# A nanobody against a Clostridium single-stranded DNA-binding protein

The binder covers a patch of helix, strand and loop on a single-stranded DNA-binding protein from Clostridium, where hydrophobic and aromatic side chains lie beside acidic ones. All structures and outcomes here are computed; none has been measured.

Target sequence: MNSILPQAVNLLSYINSGETFIIKDLFPKIIWDKLSYTEKRTLESAFLKHINKKFDLRIKALNEIREGLKVYEKL

Starting nanobody: QVQLQESGGGTVQPGGSLKLSCSAAPEVASRISFMGWFRQAPGQEREFVAGIRLSSGRTYYADSVKGRFTISRDNAMNAVYLQMNSVKAEDTAVYYCAARVYRIFSTHPKVVAYWGQGTQVTVSS

Backbone model:
């Protein structure tokens, strides 16, 4: 489970300032579709914790939901 | 085995128009979320031109082509098109079809999973 989080985090450096996304956008479809509901919830929780600890990533959680997932913005 | 097939390149006069096409092989089409175009002039890095998110049809353009180029898709053909209008000399380049497995928008070449072979566009009198 946590082995795929670092790959998703590495993509953050390629996102332009002002772009919004949900965590699903950081995974290939074939990988995301194989995750269980519980695994998706765990992954989103881990991602949120990671960006809150690493301010140099410059990711802000927004008060929006898209496709059932929290929306983030690259600053 | 060809993963992305471009066509439509050629020579065009300044101010003229040209339409590029790119189709994805079925195995590629099932994996990708985003298609678009980059271009490269000699001695330059590949630069983003235009892209389209395949699920929504949302389009993105480099500032240098906004208002002149239009990207569109044909869902049935797994294809995208780049309509190039009001072309300028600086549009001369090899144009590469590009496809990404991630839904995230980025202009960076490193997020591209599949590249076409490239098609030359030359803007000259």
């Amino acid at each position: 489970m946590n082995s795929i989080l670092p790959q998703a985090v590495n993509l953050l450096s390629y996102i332009n300032s002002g772009e919004t996304f949900i965590i699903k956008d950081l995974f290939p479809k074939i990988i995301w579709d194989k995750l269980s509901y519980t695994e998706k919830r765990t992954l989103e929780s881990a991602f949120l914790k990671h960006i809150n600890k690493k301010f140099d990533l410059r990711i802000k959680a927004l008060n929006e939901i898209r496709e059932g997932l929290k929306v983030y913005e690259k600053l | 085995q060809v993963q992305l097939q471009e066509s439509g390149g050629g020579t065009v006069q300044p101010g003229g128009s040209l339409k590029l096409s790119c189709s994805a092989a079925p195995e590629v089409a099932s994996r990708i979320s985003f298609m678009g175009w980059f271009r490269q002039a000699p001695g330059q890095e590949r630069e983003f031109v235009a892209g389209i998110r395949l699920s929504s049809g949302r389009t993105y353009y480099a500032d240098s082509v906004k208002g002149r180029f239009t990207i569109s898709r044909d869902n049935a053909m797994n294809a995208v098109y780049l309509q190039m209008n009001s072309v300028k000399a600086e549009d001369t380049a090899v144009y590469y079809c590009a496809a990404r497995v991630y839904r995230i928008f980025s202009t960076h070449p490193k997020v591209v999973a599949y590249w076409g072979q490239g098609t030359q566009v030359t803007v000259s009198s």

Numbering is sequential along each chain, rather than by an antibody scheme. Changes are always in the binder, and the residues it touches belong to the target. Initially, CDR3 makes all the contacts, reaching from target Tyr14 to Pro28. Each candidate is built from the incumbent, the best design so far, and compared with it.

## CDR1 and the span of CDR3

Problem: Val28Ile changes a CDR1 residue with no steady contact, and His108Arg one resting on Tyr14. Do they cost any predicted binding?

Solution: Yes, predicted binding drops. Arg108 still meets Tyr14 and Ile28 stays clear. Binder Ile104 gains Leu11 but loses Leu26 and its backbone hydrogen bond to Asp25, which may explain the decline.

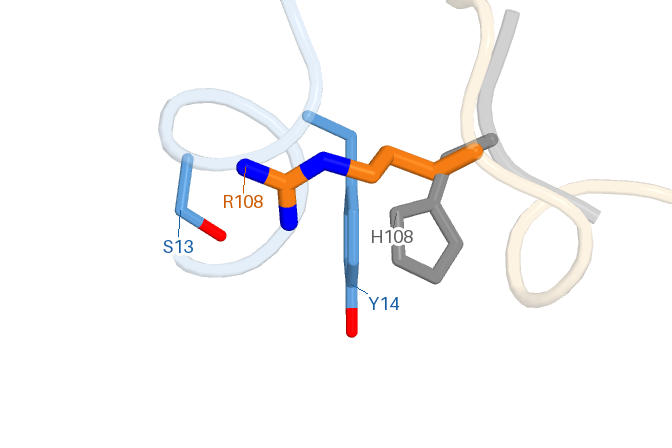
His108Arg near Ser13 and Tyr14, with the old side chain gray, the new orange and target residues blue. Only one of the repeated predictions is pictured each time, with dashes for its possible hydrogen bonds; the description keeps to bonds found in a majority of the models.

Problem: Ala29Val lies off the interface. Tyr102Arg replaces a ring against Leu11, Leu26, Phe27 and Pro28, and Phe105Pro one against Glu19. Is modelled binding tightened or loosened?

Solution: Tightened, by the look of the model, and all three changes carry forward. Arg102 keeps those four partners and adds a hydrogen bond to Leu26's backbone, while Pro105 meets Ile15, Glu19 and Phe21. Arginine's long stem and polar tip plausibly suit this site, though no change is isolated.

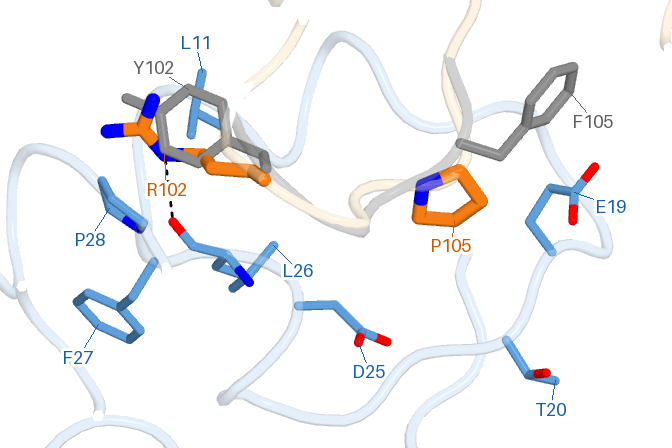
Tyr102Arg and Phe105Pro near Leu11, Glu19, Leu26 and Phe27.

Problem: Arg100Gly removes a CDR3 side chain without steady contacts. Is predicted binding worse or better?

Solution: Better, so Gly100 joins the incumbent. It makes no contact itself, but binder Arg103 regains packing on Lys24 and Ile104 on Asp25, while Pro105 withdraws to graze only Glu19. Glycine may let the loop settle differently.

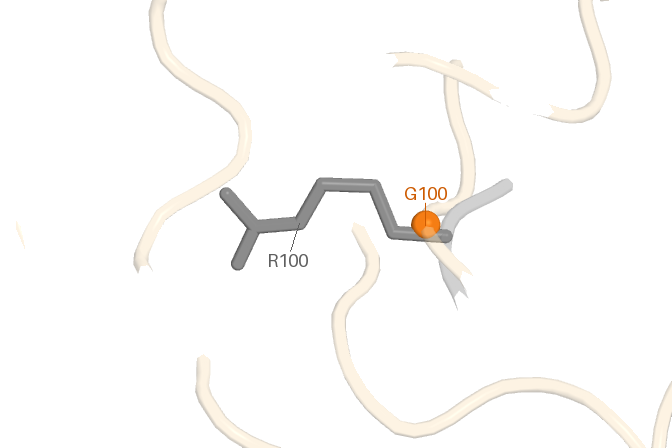
Arg100Gly, with no target residue close enough to draw.

Problem: Arg102Tyr replaces the arginine bonded to Leu26, Pro105Phe the proline grazing Glu19, and His108Arg the histidine on Tyr14. Is the set expected to enhance or reduce affinity?

Solution: It is expected to reduce it greatly. Tyr102 keeps the packing, Phe105 brushes Tyr14 and Asn16, and Arg108 stays on Tyr14. Two hydrogen bonds vanish, from position 102 to Leu26 and from binder Ile104 to Asp25, probably loosening the loop.

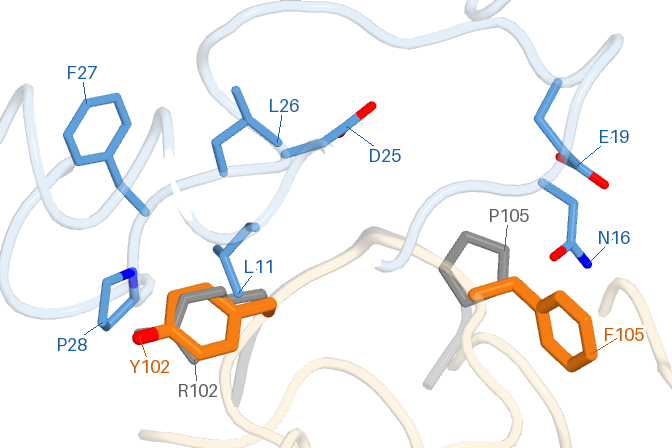
Arg102Tyr and Pro105Phe near Asn16, Glu19, Leu26 and Phe27.

Problem: Arg102Tyr, at Leu26, and His108Arg, at Tyr14, now accompany Ser106Gly, where the serine has no steady contact. Is the interaction likely to be reinforced?

Solution: No, it is predicted to be severely undermined. The model cannot place this candidate reliably, so there are no contacts to apportion blame.

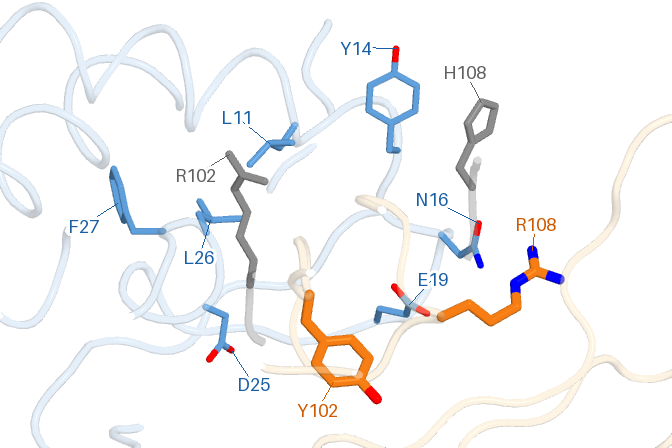
Arg102Tyr and His108Arg laid onto the incumbent's pose, near Tyr14 and Leu26.

## Around target Leu11, Asp25 and Leu26

Problem: Ile104 touches Leu11 and Asp25, forming a backbone hydrogen bond with the latter. Is Ile104Leu predicted to bind less or more avidly?

Solution: About equally in the model, and the incumbent stays. Leu104 retains that bond and nestles against Leu11, Ile15 and Leu26. Either aliphatic shape seems to suit these greasy neighbours.

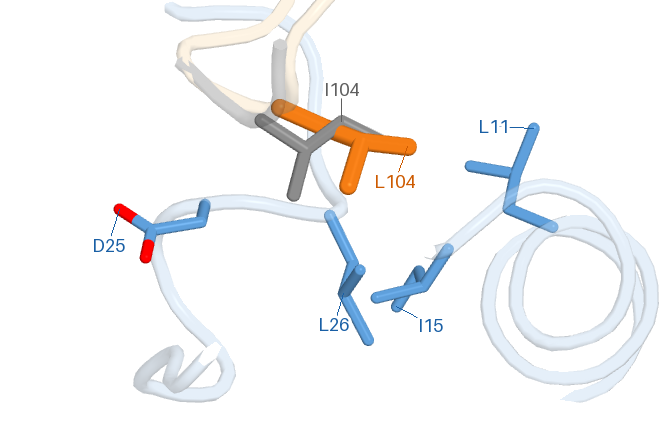
Ile104Leu among Leu11, Ile15, Asp25 and Leu26.

Problem: Arg102Lys alters the Leu26 contact. Arg103Ile removes an arginine that lies near like-charged Lys24, bonds to Asp25's backbone and forms salt bridges with Asp25 and Glu67. Is there a predicted cost to binding?

Solution: Yes, a large predicted loss, with no dependable pose. Lysine keeps the charge but lacks arginine's broad hydrogen-bonding tip; either change could be responsible.

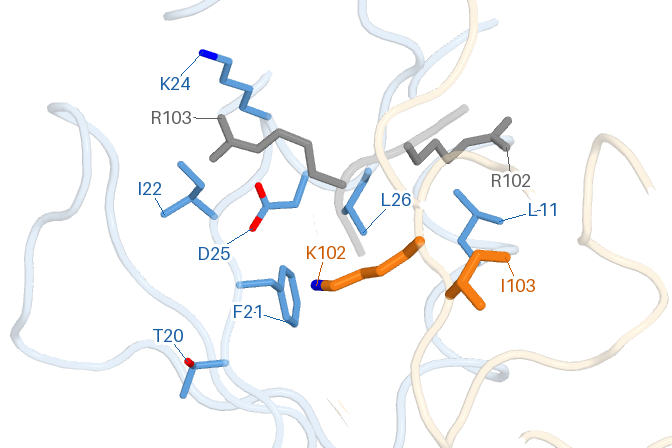
Arg102Lys and Arg103Ile laid onto the incumbent's pose, near Lys24, Asp25 and Leu26.

Problem: Arg53Ser changes a noncontacting CDR2 residue, and Arg103Asp reverses the charge facing Asp25 and Glu67. Does modelled binding tighten or loosen?

Solution: It appears to loosen in the model. Asp103 keeps the backbone bond but trades the salt bridges for a like charge beside Asp25. Binder Arg58 also approaches like-charged Arg66, while binder Arg31 gains Ile30 and Val101 a backbone bond to Lys29. The two changes cannot be judged separately.

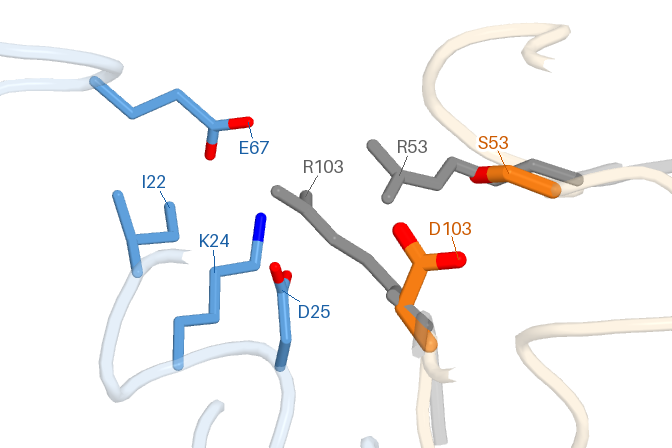
Arg103Asp and Arg53Ser near Lys24, Asp25 and Glu67.

Problem: Ile104Asn puts an amide where isoleucine meets Leu11 and Asp25. Is predicted binding worse or better?

Solution: Far worse, and no credible pose emerges. Since similarly sized leucine is tolerated, the likely trouble is polarity amid hydrophobic neighbours.

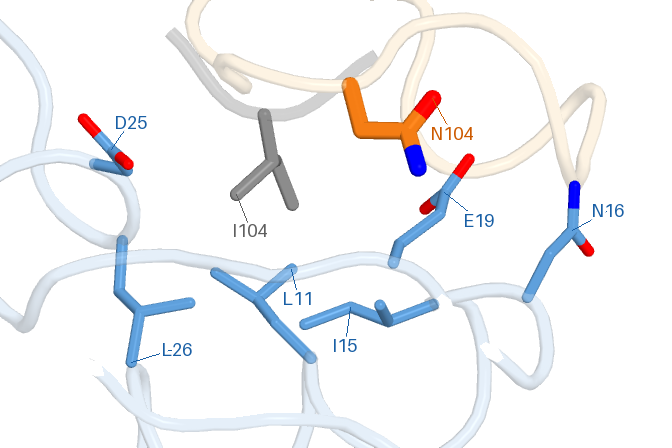
Ile104Asn laid onto the incumbent's pose, near Leu11, Ile15 and Leu26.

Problem: Arg102Ser shortens the side chain lying across Leu11, Leu26, Phe27 and Pro28. Should we expect affinity to rise or fall?

Solution: Expect a steep fall. Ser102 merely skims Leu11, Asp25, Leu26 and Phe27, apparently too short to supply either the packing or the hydrogen bond.

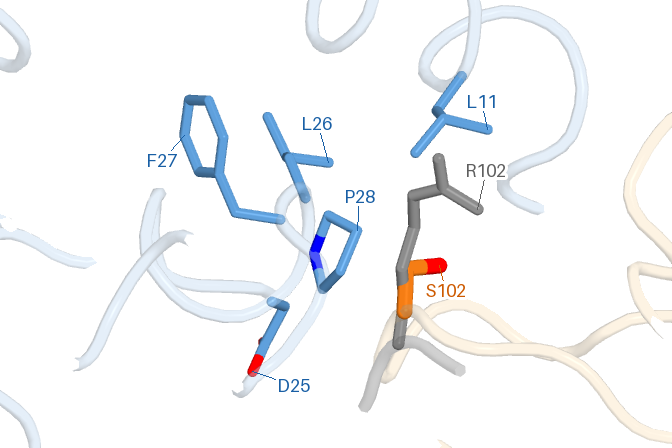
Arg102Ser facing Leu11, Leu26, Phe27 and Pro28.

Problem: Arg102Tyr, at the Leu26 site, comes with Thr107Ser, which trims a residue grazing Tyr14 and Asn16. Is reinforcement likely?

Solution: No, the interaction is predicted to weaken greatly. Ser107 grazes the same partners, while Tyr102 packs without bonding to Leu26. Binder Arg103 also loses both salt bridges. With the other change so mild, tyrosine is the likelier cause.

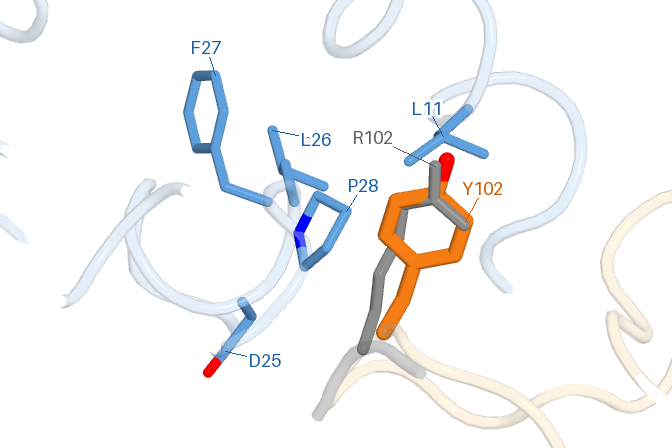
Arg102Tyr beside Leu11, Leu26, Phe27 and Pro28.

## The Tyr14 and Ile30 flanks

Problem: Ile104Leu alters the contact with Leu11 and Asp25, Pro105Gly the light touch on Glu19, and Val111Gly the packing on Tyr14. Is predicted binding less or more avid?

Solution: About equally avid in the model, so nothing carries forward. Leu104 keeps its backbone bond and meets Ile15, Glu19 and Phe21; Gly105 brushes Tyr14 and Gly111 loses contact. New links from binder Arg53 to Asp25 and Tyr60 to Glu19 may compensate.

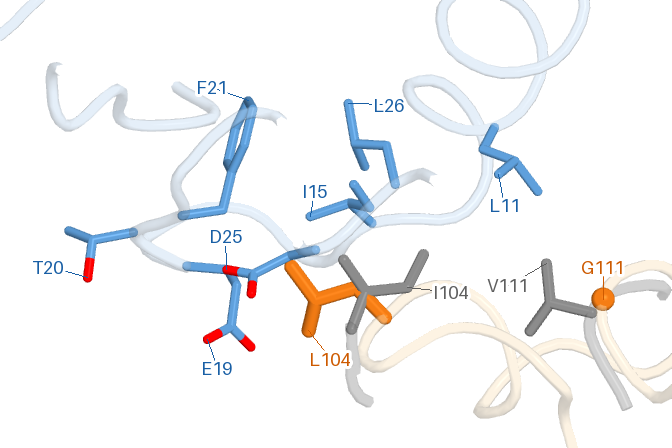
Ile104Leu and Val111Gly, with Ile15, Glu19, Phe21 and Asp25.

Problem: Arg31Tyr changes a CDR1 residue lacking steady contact, alongside Arg102Tyr at Leu26 and Pro105Phe at Glu19. Do they cost predicted binding?

Solution: Yes, predicted binding falls sharply. Tyr31 reaches Ile30 and binder Ser106 bonds to Tyr14's backbone, but Phe105 makes only glancing contact. Tyr102 again lacks the Leu26 bond, a loss these gains seemingly cannot offset.

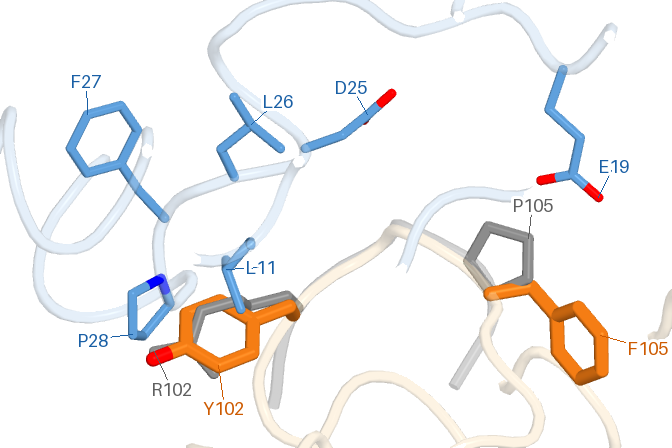
Arg102Tyr and Pro105Phe near Glu19, Leu26 and Phe27.

## The acidic residues and the neighbouring hydrophobic patch

Problem: Arg103Tyr alone replaces the arginine paired with Asp25 and Glu67. Is modelled binding tightened or loosened?

Solution: Much loosened, by the look of the model. Tyr103 lies against Lys24 and Asp25 without the salt bridges or backbone bond. Binder Arg53 pairs with Asp25 and Val101 bonds to Lys29, yet the ring seems a poor fit for this charged spot.

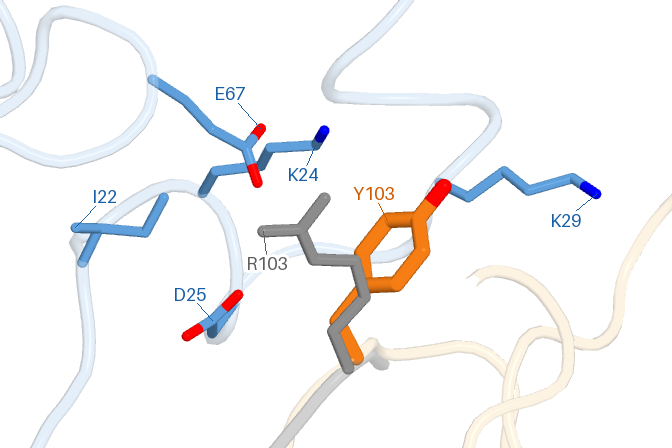
Arg103Tyr near Lys24, Asp25, Lys29 and Glu67.

Problem: Arg103Tyr, facing Asp25 and Glu67, is combined with Arg53Lys at a noncontacting position. Is predicted binding worse or better than the incumbent's?

Solution: Far worse. Tyr103 packs as before and Lys53 makes no steady contact, so tyrosine probably remains the difficulty.

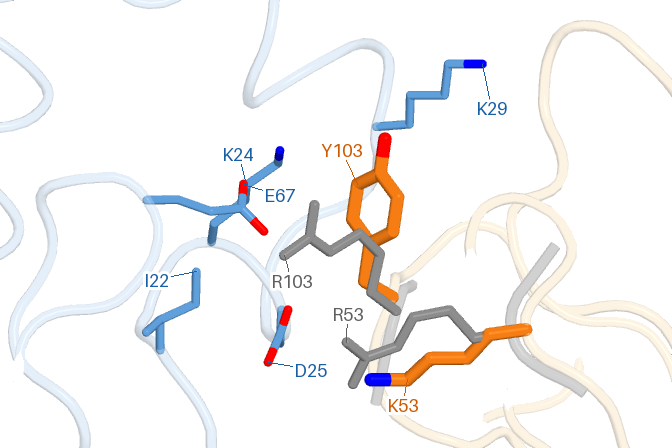
Arg103Tyr and Arg53Lys near Lys24, Asp25 and Glu67.

Problem: Pro105Gln offers a polar side chain where proline grazes Glu19. Is it expected to enhance or reduce affinity?

Solution: It is expected to reduce it. Gln105 hydrogen-bonds to Glu19 and, backbone to backbone, to Asn16, while binder Ser106 bonds to Tyr14. However, binder Ile104 loses its Asp25 backbone bond, which may matter more.

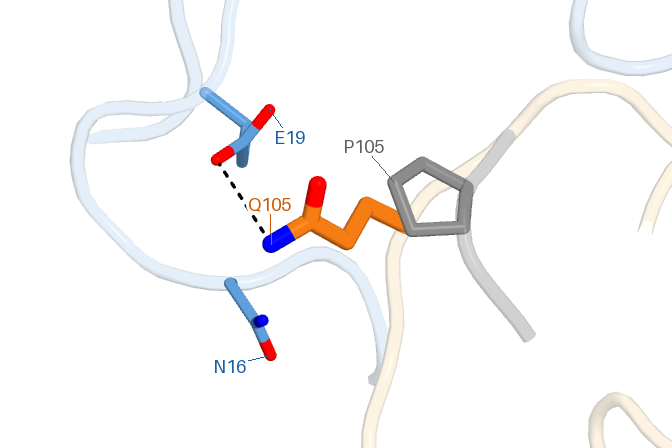
Pro105Gln beside Asn16 and Glu19.

Problem: Arg102Lys, Arg103Leu and Pro105Leu alter the contacts with Leu26, with Asp25 and Glu67, and with Glu19, respectively. Are they likely to reinforce the interaction?

Solution: No, it is predicted to be badly undermined. The candidate finds no trustworthy pose, leaving each change's share unknown.

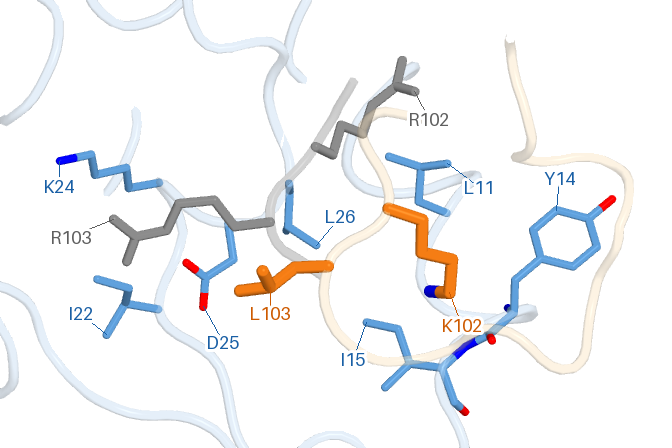
Arg102Lys and Arg103Leu laid onto the incumbent's pose, near Lys24, Asp25 and Leu26.

Problem: Arg102Trp brings a large ring to the site formed by Leu11, Leu26, Phe27 and Pro28. Is predicted binding less or more avid?

Solution: Much less avid in the model, which cannot settle on a pose. Tryptophan may be too bulky and rigid to follow arginine's path to the Leu26 backbone.

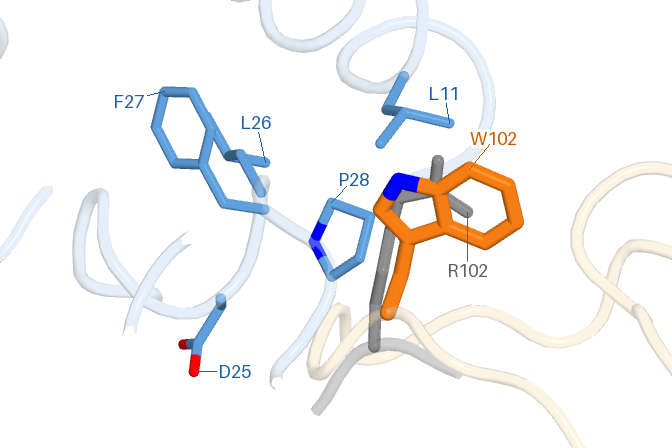
Arg102Trp near Leu11, Leu26, Phe27 and Pro28.

Problem: Phe34Arg changes a noncontacting CDR1 residue, and Arg103Asp gives up the salt bridges to Asp25 and Glu67. Does the pair cost any predicted binding?

Solution: No, predicted binding improves, and both changes are kept. Arg34 makes no steady contact, and Asp103 sits near like-charged Asp25. Backbone bonds appear from binder Val101 to Lys29 and Pro105 to Asn16, suggesting a reseated loop. The contacts do not explain why Asp103 fares differently here than with Arg53Ser.

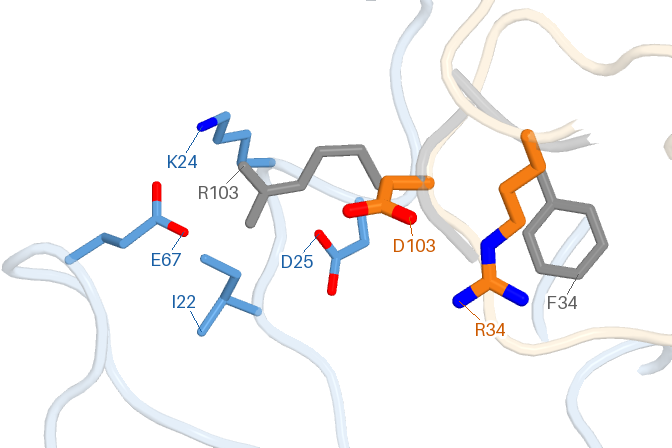
Arg103Asp and Phe34Arg near Lys24, Asp25 and Glu67.

## The whole interface

That candidate is the best overall, with a confidently modelled interface and far better predicted binding than the start. It carries Ala29Val, Phe34Arg, Arg100Gly, Tyr102Arg, Arg103Asp and Phe105Pro.

Final sequence: QVQLQESGGGTVQPGGSLKLSCSAAPEVVSRISRMGWFRQAPGQEREFVAGIRLSSGRTYYADSVKGRFTISRDNAMNAVYLQMNSVKAEDTAVYYCAAGVRDIPSTHPKVVAYWGQGTQVTVSS

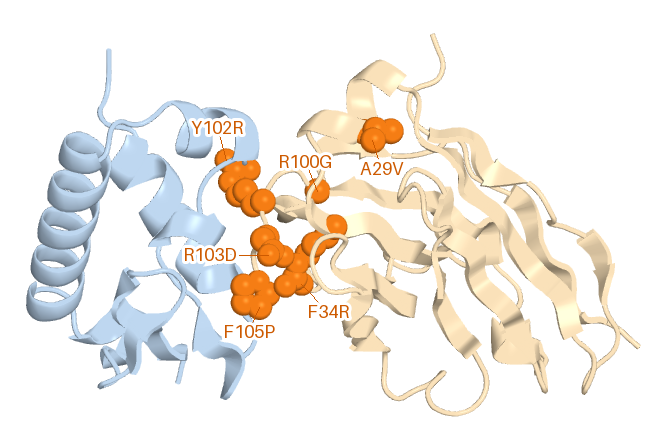
The final complex, target pale blue and binder pale orange, with side chains that differ from the start as orange spheres.

The predictions favor arginine at binder position 102, spanning Leu11, Leu26, Phe27 and Pro28 and bonding to Leu26's backbone. Serine and tryptophan fare poorly there, as does every combination restoring tyrosine. At 104 they favor isoleucine or leucine over polar asparagine, with the backbone bond to Asp25 preserved.

Glycine is favored over arginine at 100, and proline over glutamine at 105. Position 103 depends on context: arginine serves, aspartate is favored alongside Arg34, and tyrosine is best avoided.

Binder Ser106, His108, Lys110 and Val111 cover target Tyr14, Thr107 bonds to Asn16, and Val101 and Arg31 hold the opposite flank at Pro28 to Ile30. Overall, the predictions favor a CDR3 that combines hydrophobic packing with hydrogen bonds to the target's backbone, and disfavor trading its bonds to Asp25 and Leu26 for contacts at the edges.